# Nanobody swaps against a flavin reductase family protein from Acetobacter tropicalis

Target sequence: MTTLTSDAFRHAMSHFATGVAVVTARGEDGEQGATISALSSVSLDPLMLLICLNRKSSTCRAIEQSGRFGVSILRQSQGAVALHFAGPAKDKQFDDYCVRQEDGLFFVCDALVQIGVEVV

Starting nanobody (VHH): QVQLQESGGGLVAAGGSLRLSCAASGNLSSLRLVGWYRQAPGKERELVASITSRRYTRYADSVKGRFTISRDNAKNTVYLAMASLKPEDTAVYYCAASLYAIWAVNGDEQGLYQYWGQGTQVTVSS

This is the structural model for those sequences.
């Protein structure tokens, strides 16, 4: 049982292999979110995730401000959600697509996997 | 290897209070996520509360407002202060820790923890 954490994480990530995720964060300017296609499990020991965001994006800024973000790995059926969060920030309707946690993180409803991350 | 040792369990009357302690054998600041789990007889083990190294906290709905998780890095200890205890809180309470501040909101979050204590019994009498 000593490797179940790494194996469980590796198993979940193996289903993501060419999928899409939405990264979400709350910053000084409110809720932000962006579709990404560059999510990778970089390492199993230590556990490491790679995400790539435009440095000028409002989502990247919110992550820098709050130190925390959510990752929602989408189901194959959620292509419309992926397109929504790839679009302009003013069109993002978080109440219609997301569930909020009391700790300030929020995630895409019904996503395959919902992961919270604290930035080191 | 990090070892976790729980203490502070026992028998308490309904409405009473207890404080559980989880002492870590290593540097607690390297344990970026620490959680308290509980398992009642015949039930699955469930998250009670968790805290990150930057002190962001999460609580199960059933304990919000009654339980408080905290960490003291100088003492290498994480605490669970339990107030207004109910018979339904009767369980073995386990401390768990991860080197990573990554958690799962849906799914098997327990699998993300590398270290587990042996548990301490809390019994709340009616």
């Amino acid at each position: 049982m000593t490797t179940l954490t790494s194996d469980a994480f590796r198993h979940a990530m193996s289903h993501f292999a060419t999928g899409v995720a939405v990264v979400t964060a709350r910053g000084e300017d409110g809720e932000q979110g962006a579709t990404i296609s560059a999510l990778s499990s970089v390492s199993l020991d230590p556990l490491m995730l790679l995400i790539c965001l435009n440095r000028k994006s409002s989502t990247c800024r919110a992550i820098e401000q709050s130190g925390r973000f959510g990752v929602s790995i989408l189901r194959q059926s959620q292509g419309a959600v992926a397109l929504h969060f790839a679009g302009p920030a003013k069109d993002k309707q978080f109440d219609d697509y997301c569930v909020r946690q009391e700790d300030g993180l929020f995630f895409v409803c019904d996503a395959l996997v919902q992961i919270g991350v604290e930035v080191v | 290897q990090v070892q976790l040792q729980e203490s502070g369990g026992g028998l308490v009357a309904a409405g009473g209070s207890l404080r559980l302690s989880c002492a870590a054998s290593g540097n607690l600041s390297s344990l970026r996520l620490v959680g308290w789990y509980r398992q009642a007889p015949g039930k699955e083990r469930e998250l009670v509360a968790s805290i990150t190294s930057r002190r962001y906290t999460r609580y199960a709905d059933s304990v919000k407002g009654r339980f408080t998780i905290s960490r003291d890095n100088a003492k290498n200890t994480v605490y669970l202060a339990m107030a207004s205890l109910k018979p339904e809180d009767t369980a073995v309470y386990y401390c768990a820790a991860s080197l990573y501040a990554i958690w799962a909101v849906n799914g098997d979050e327990q699998g993300l923890y590398q270290y587990w204590g042996q548990g301490t019994q809390v019994t709340v009498s009616s």

The site centered on a target strand running from L112 to E118, followed by V119 and V120. The nanobody's CDR3 lay along it, with A101, W103 and V105 pairing backbone to backbone with target E118, G116 and Q114. CDR2 gathered around target E118 and reached S66 and R68. Farther out, nanobody R32 rested on target V120, Y100 on target P46 and L47, and framework K64 formed a salt bridge with target E102.

All structures and outcomes here were computed, and none was measured in the laboratory. Residues are numbered sequentially along each chain, without an antibody numbering scheme. Every swap was made in the nanobody, and each candidate was compared with the baseline, the best design up to that point.

## G107->K

G107->K gave a predicted gain. The CDR3 glycine had made no lasting contact, whereas lysine packed against target V113. The methylenes of a lysine can cover a hydrophobic side chain while the charged tip stays in water, which may explain the benefit. K107 joined the baseline.

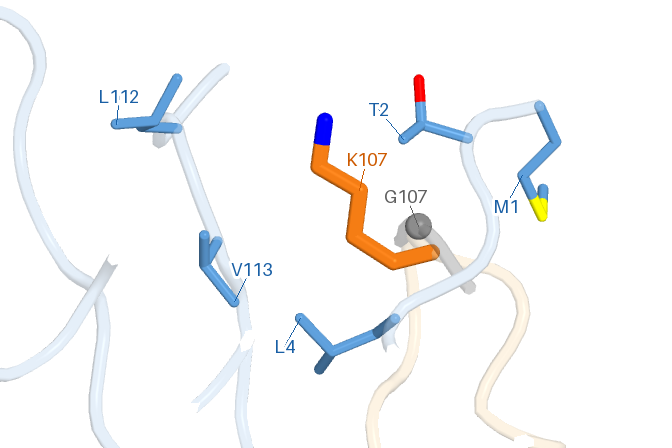
G107->K beside target L112 and V113, with the old side chain in gray, the new one in orange and target residues in blue. Each close-up shows one of several predicted models, with close polar atoms joined by dashes; the text counts only contacts that most of the models share.

## N106->L

Next door, N106->L brought a large predicted loss. The asparagine had hydrogen-bonded to the backbone of target A111, L112 and Q114 while packing on V113 and Q114. With leucine, the nanobody could not be placed reliably. Leucine is similar in size but has no polar side-chain atoms, so the missing hydrogen bonds were a likely cause.

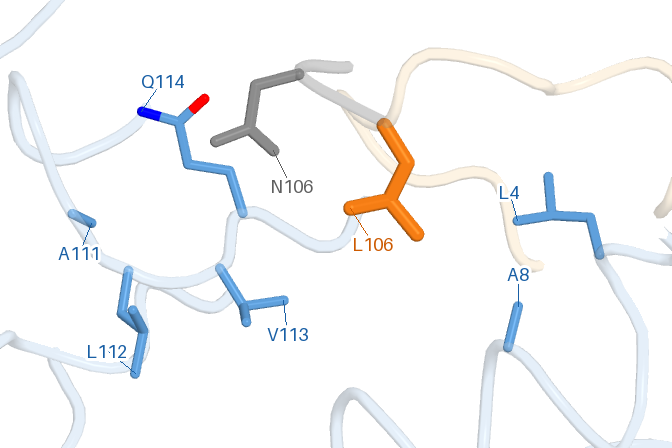
N106->L with target A111, L112, V113 and Q114.

## N106->Q

N106->Q was expected to reduce affinity sharply, and it too left the pose uncertain. Glutamine retains the amide but holds it one methylene farther out. This suggested that the target backbone needed the polar group at asparagine's particular reach. The baseline kept N106.

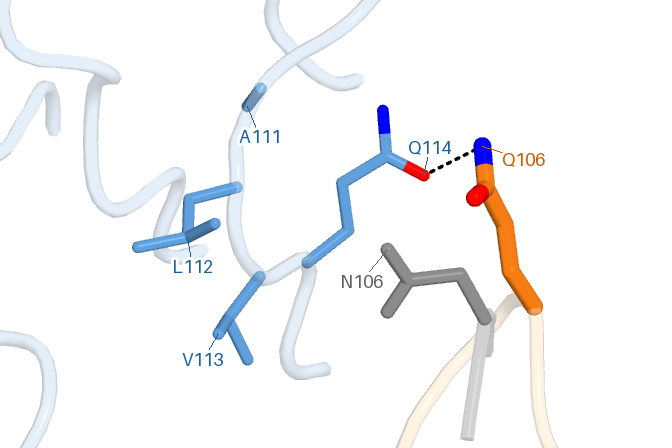
N106->Q among target residues A111 to Q114.

## R58->I, Y100->S and N106->Q

Combining R58->I, Y100->S and N106->Q produced a predicted loss. Position 58 in CDR2 only grazed target D103 with either residue. S100 packed on target L47 and hydrogen-bonded to its backbone, but gave up the tyrosine's contact with P46. Q106 touched and hydrogen-bonded to target Q114 without reproducing the asparagine's bonds to A111 and L112.

Elsewhere, nanobody V105 gained packing on target Q114, and W103 lost it on E118. The contacts did not explain why this set cost less than N106->Q alone. None of it was kept.

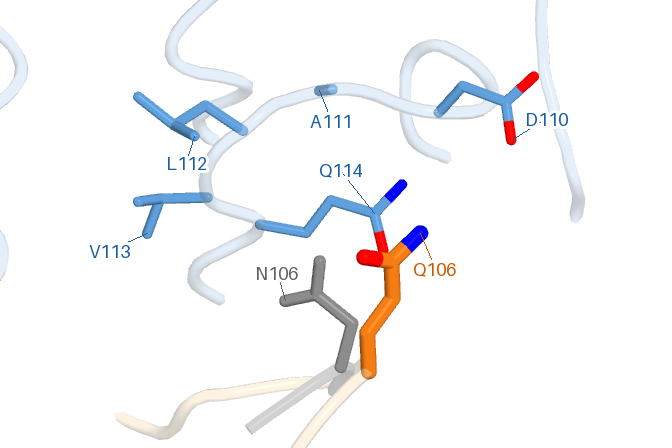
N106->Q, one swap of this candidate, with target D110 through Q114.

## A104->I

A104->I was expected to enhance affinity. The CDR3 alanine had only brushed target L4, Q114 and I115, and isoleucine made similarly faint contact with V113, Q114 and I115. Nanobody I102 even lost its packing on target V117, so the contacts offered little explanation. One possibility was that a beta-branched residue favored the extended shape of this stretch. I104 was carried forward.

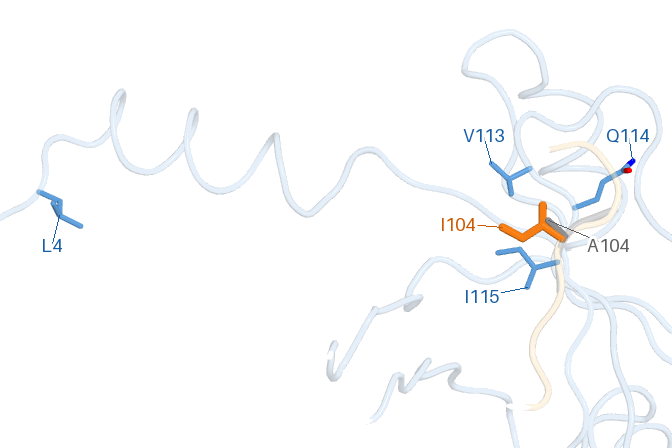
A104->I near target L4, V113, Q114 and I115.

## R54->K, Y100->N and N106->D

A large predicted loss followed from R54->K, Y100->N and N106->D, with no dependable pose. R54 in CDR2 had packed on target E118, hydrogen-bonded to it through its own backbone, and bonded to the backbone of V119. Y100 had covered target P46 and L47, which asparagine would do poorly. Aspartate at 106 keeps asparagine's shape but cannot donate hydrogen bonds to backbone carbonyls. Any of these could have contributed, and all were dropped.

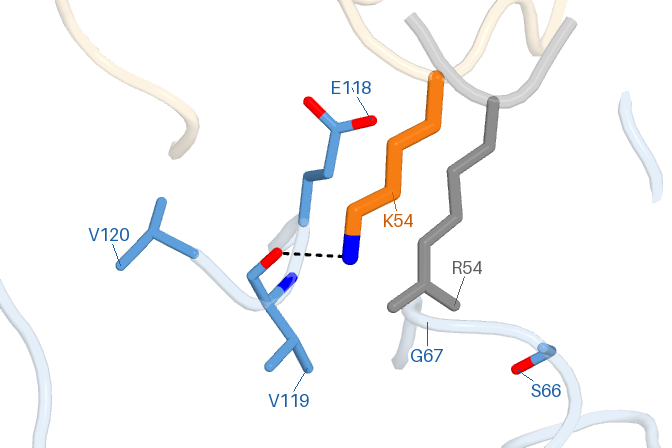
R54->K with target S66, G67, E118, V119 and V120.

## R54->P

R54->P was expected to reduce affinity. Proline held none of the arginine's contacts with target E118 and V119, and nanobody T52 also stopped packing on E118. Proline lacks both a backbone NH and a long polar side chain, so it probably could not engage the end of the strand as arginine had. R54 stayed.

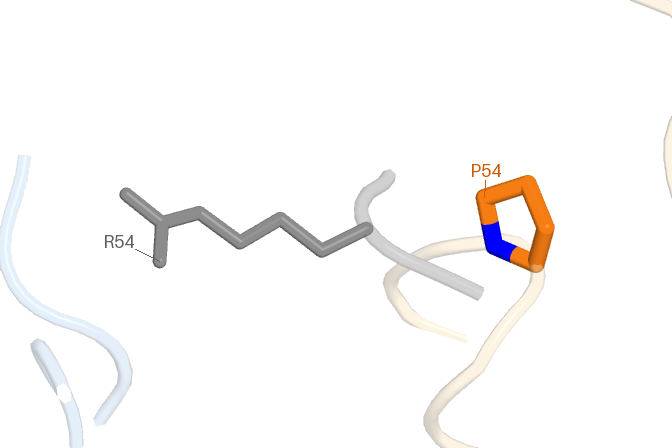
R54->P, with the old binder laid onto the new pose and no target residue close enough to draw.

## T52->N

The swap T52->N led to a large predicted loss. The CDR2 threonine had both packed on target E118 and hydrogen-bonded to it, while the asparagine candidate found no trustworthy placement. Asparagine can also donate a hydrogen bond, so polarity alone seemed insufficient, and threonine's geometry may have mattered. The baseline was unchanged.

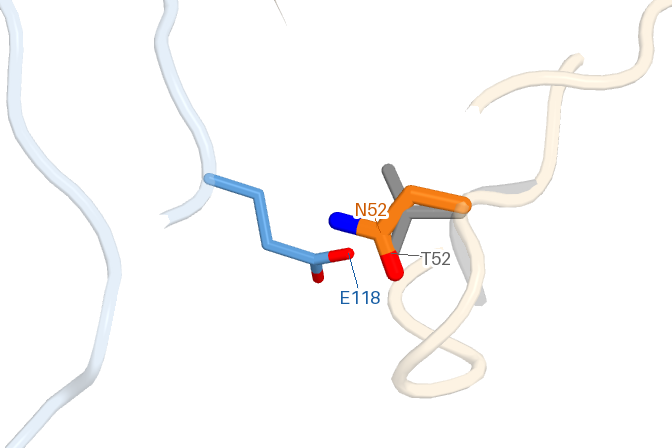
T52->N at target E118, with the variant laid onto the earlier design's pose.

## R58->H, W103->Y and L112->W

Together, R58->H, W103->Y and L112->W were expected to reduce affinity greatly, and the pose became unreliable. Nanobody R58 and L112 had no steady contacts in the baseline. W103, by contrast, lay across target L105, G116, V117 and E118. A glycine leaves room on a strand's surface that a broad indole can fill, making the smaller tyrosine a natural suspect, although no candidate isolated it. The set was discarded.

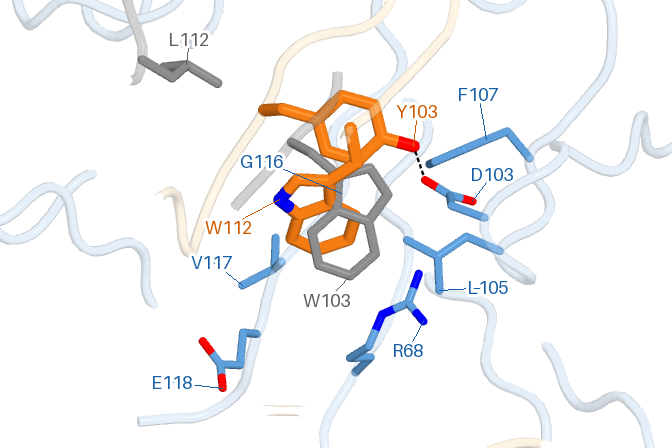
W103->Y and L112->W, with target residues including L105, F107, G116 and E118.

## Y56->W and I102->L

Pairing Y56->W with I102->L resulted in a predicted loss. In CDR2, the tyrosine had packed on target R68 and E118; tryptophan kept R68 and exchanged the E118 packing for a hydrogen bond. In CDR3, position 102 moved from target L47 to F9 and I115. Nanobody R32 also lost its contact with target V120. The new contacts apparently did not make up for the old, and neither swap was retained.

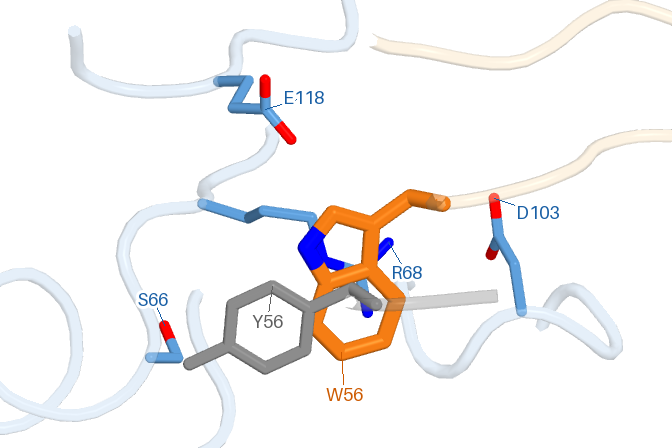
Y56->W with target S66, R68, D103 and E118.

## Y56->I and N106->F

For Y56->I with N106->F, the result was a large predicted loss. No convincing pose emerged. Isoleucine removed the ring that had rested on target R68 and E118, and phenylalanine removed the amide that had bonded to the target backbone. Earlier results pointed toward position 106, but this pair could not separate the effects.

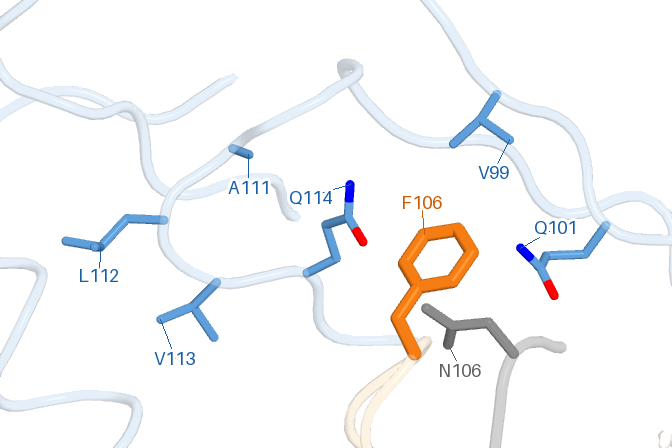
N106->F in the paired candidate, with target Q101 and A111 through Q114.

## N106->F

On its own, N106->F was expected to reduce affinity steeply, again without a well-defined pose. It was therefore enough to account for the previous loss, leaving the effect of Y56->I unknown. A bulky nonpolar ring presumably could neither satisfy the backbone of target A111, L112 and Q114 nor fit the asparagine's space. N106 remained.

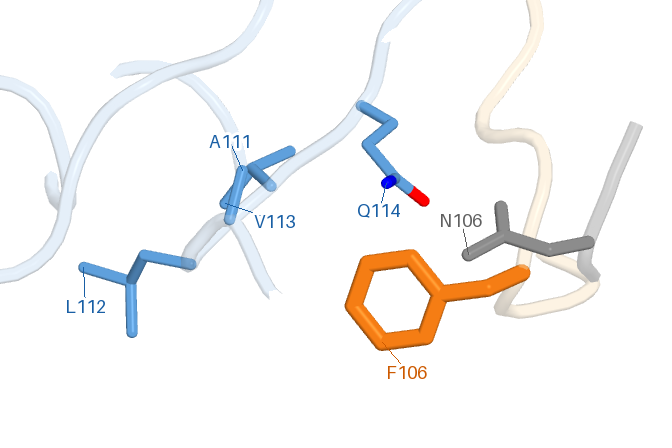
N106->F as a single swap, beside target A111, L112, V113 and Q114.

## R54->Y

R54->Y carried a large predicted loss. Tyrosine still packed on target E118, but the hydrogen bonds to E118 and the V119 backbone were gone. A rigid, neutral ring was probably a poor substitute for a flexible cation next to a glutamate and accessible backbone. The baseline retained arginine.

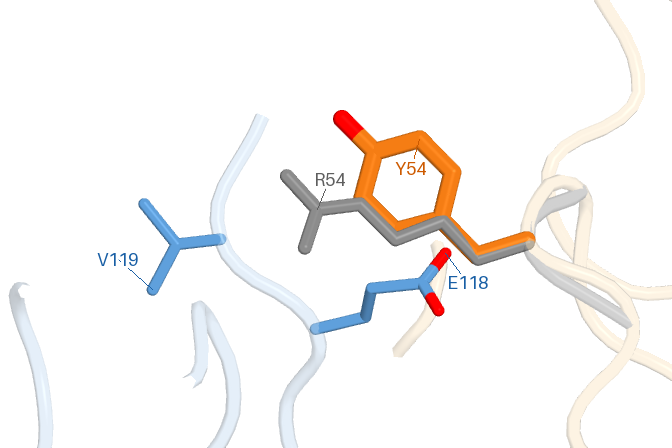
R54->Y near target E118 and V119, with the old binder laid onto the new pose.

## R32->F

In CDR1, R32->F was expected to reduce affinity substantially. Both side chains packed on target V120, so the contacts did not account for the drop. Arginine's charge may have helped near target E118, or the residue may have supported the nanobody's own loops. The swap was rejected.

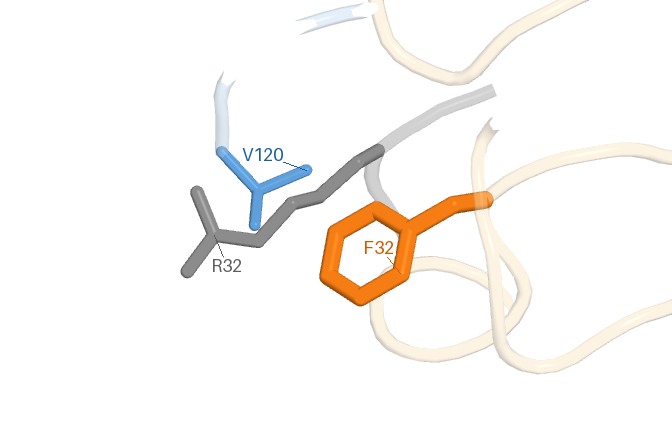
R32->F next to target V120.

## T52->Y, T57->H and I104->L

The candidate with T52->Y, T57->H and I104->L showed a predicted loss. Y52 preserved the packing and hydrogen bond with target E118, position 57 shifted from grazing target D103 to grazing E102, and L104 packed on target I115. Nanobody V105 gained contact with target Q114.

The surroundings of target E118 were rearranged. Nanobody R32 left V120 for a salt bridge with E118, R54 lost its packing and backbone hydrogen bond there, and R55 came close to the like charge of target R68. These shifts may have outweighed the added packing, though no single swap could be blamed. The baseline stood.

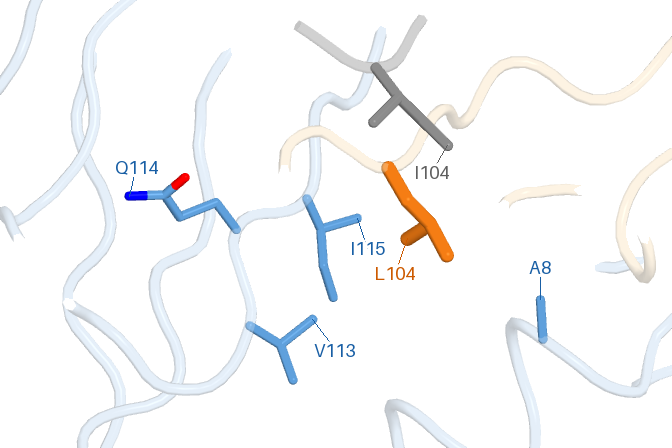
I104->L with target A8, V113, Q114 and I115.

## Y56->L, Y100->R and I104->F

Y56->L, Y100->R and I104->F together yielded a predicted gain. L56 stayed on target R68 and touched D103 in place of E118. R100 kept the packing on target P46 and L47 but lost the hydrogen bond to the L47 backbone. F104 packed on target A12, V113 and I115, a hydrophobic patch that isoleucine had scarcely reached.

Nanobody R54 also gained hydrogen bonds to the backbone of target S66 and G67, and from its own backbone to R68. Better coverage of the patch and a better-seated CDR2 were both plausible reasons for the gain. All three swaps entered the baseline, with their individual shares unresolved.

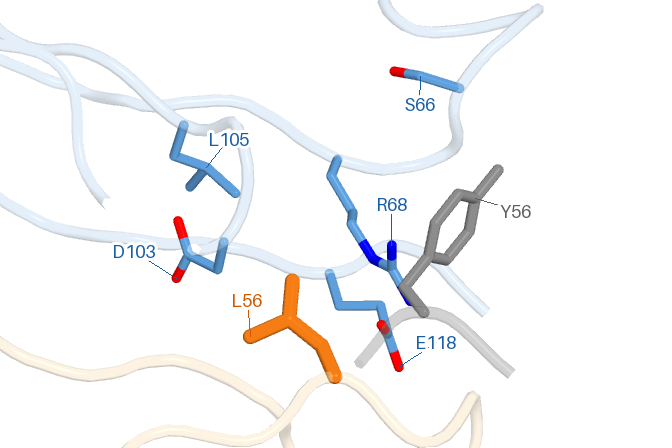
Y56->L among target S66, R68, D103, L105 and E118.

## R100->V and Q114->K

R100->V with Q114->K was expected to enhance affinity. Valine kept the contact with target L47 and let go of P46. Late in CDR3, nanobody Q114 had packed on target T5, whereas K114 formed a salt bridge with target D45. A compact hydrophobic residue beside a leucine and a cation beside an aspartate both made chemical sense, and the pair was carried forward.

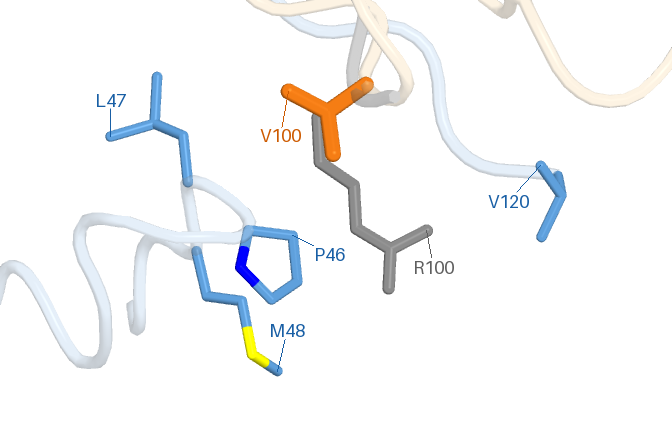
R100->V with target P46, L47, M48 and V120.

## R54->Y and K114->Q

Making R54->Y while reverting K114->Q gave a predicted loss. Y54 kept its packing on target E118 and the bonds from its own backbone to R68 and E118. It lost the arginine's bonds to the backbone of target S66, G67 and V119, and removing the like charge near R68 apparently did not compensate.

Nanobody Q114 only brushed target T5 and D45, so the salt bridge was gone, although nanobody G111 and Y113 gained hydrogen bonds to T5. Since R54->Y had already been unfavorable alone, this candidate did not establish the salt bridge's worth. Neither swap was kept.

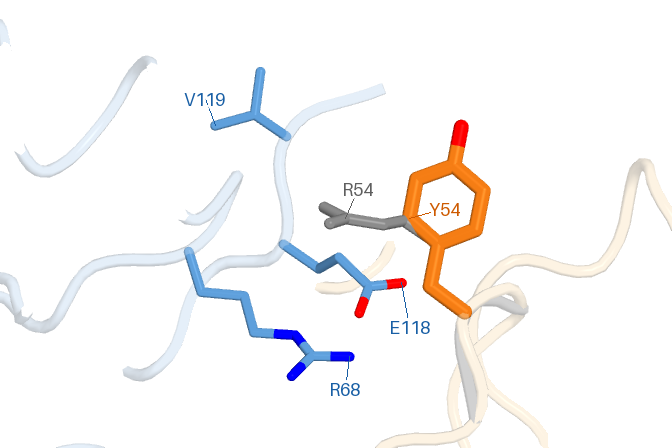
R54->Y beside target R68, E118 and V119, with the old binder laid onto the new pose.

## The final design

The best design was the baseline obtained after R100->V and Q114->K. It differed from the start by Y56->L, Y100->V, A104->F, G107->K and Q114->K. Overall it showed a large predicted gain, with a confidently modelled interface.

Final sequence: QVQLQESGGGLVAAGGSLRLSCAASGNLSSLRLVGWYRQAPGKERELVASITSRRLTRYADSVKGRFTISRDNAKNTVYLAMASLKPEDTAVYYCAASLVAIWFVNKDEQGLYKYWGQGTQVTVSS

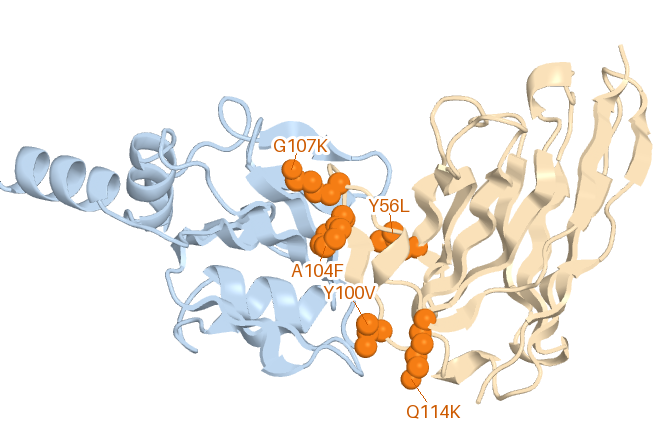
The final complex, with the target in pale blue, the binder in pale orange and side chains that differ from the start as orange spheres.

## What the target wants from a binder

The predictions favored a CDR3 paired along the target strand through A101, W103 and V105, with the tryptophan spread over target L105 and G116 to E118. They favored asparagine at 106, whose short amide reached the backbone of target A111, L112 and Q114. Around target E118, they favored threonine at 52 and arginine at 54, along with arginine at 32 beside target V120.

Room for improvement lay beside these anchors. Lysine at 107 and a larger hydrophobic residue at 104 each gave a predicted gain, near target V113 and I115. Phenylalanine at 104, leucine at 56, valine at 100 and lysine at 114 facing target D45 were supported only in combination.

The swaps to avoid, by these predictions, were longer or nonpolar residues at 106, proline or tyrosine at 54, asparagine at 52 and phenylalanine at 32. In general, added hydrophobic packing looked useful where it left the hydrogen bonds to the target's backbone intact.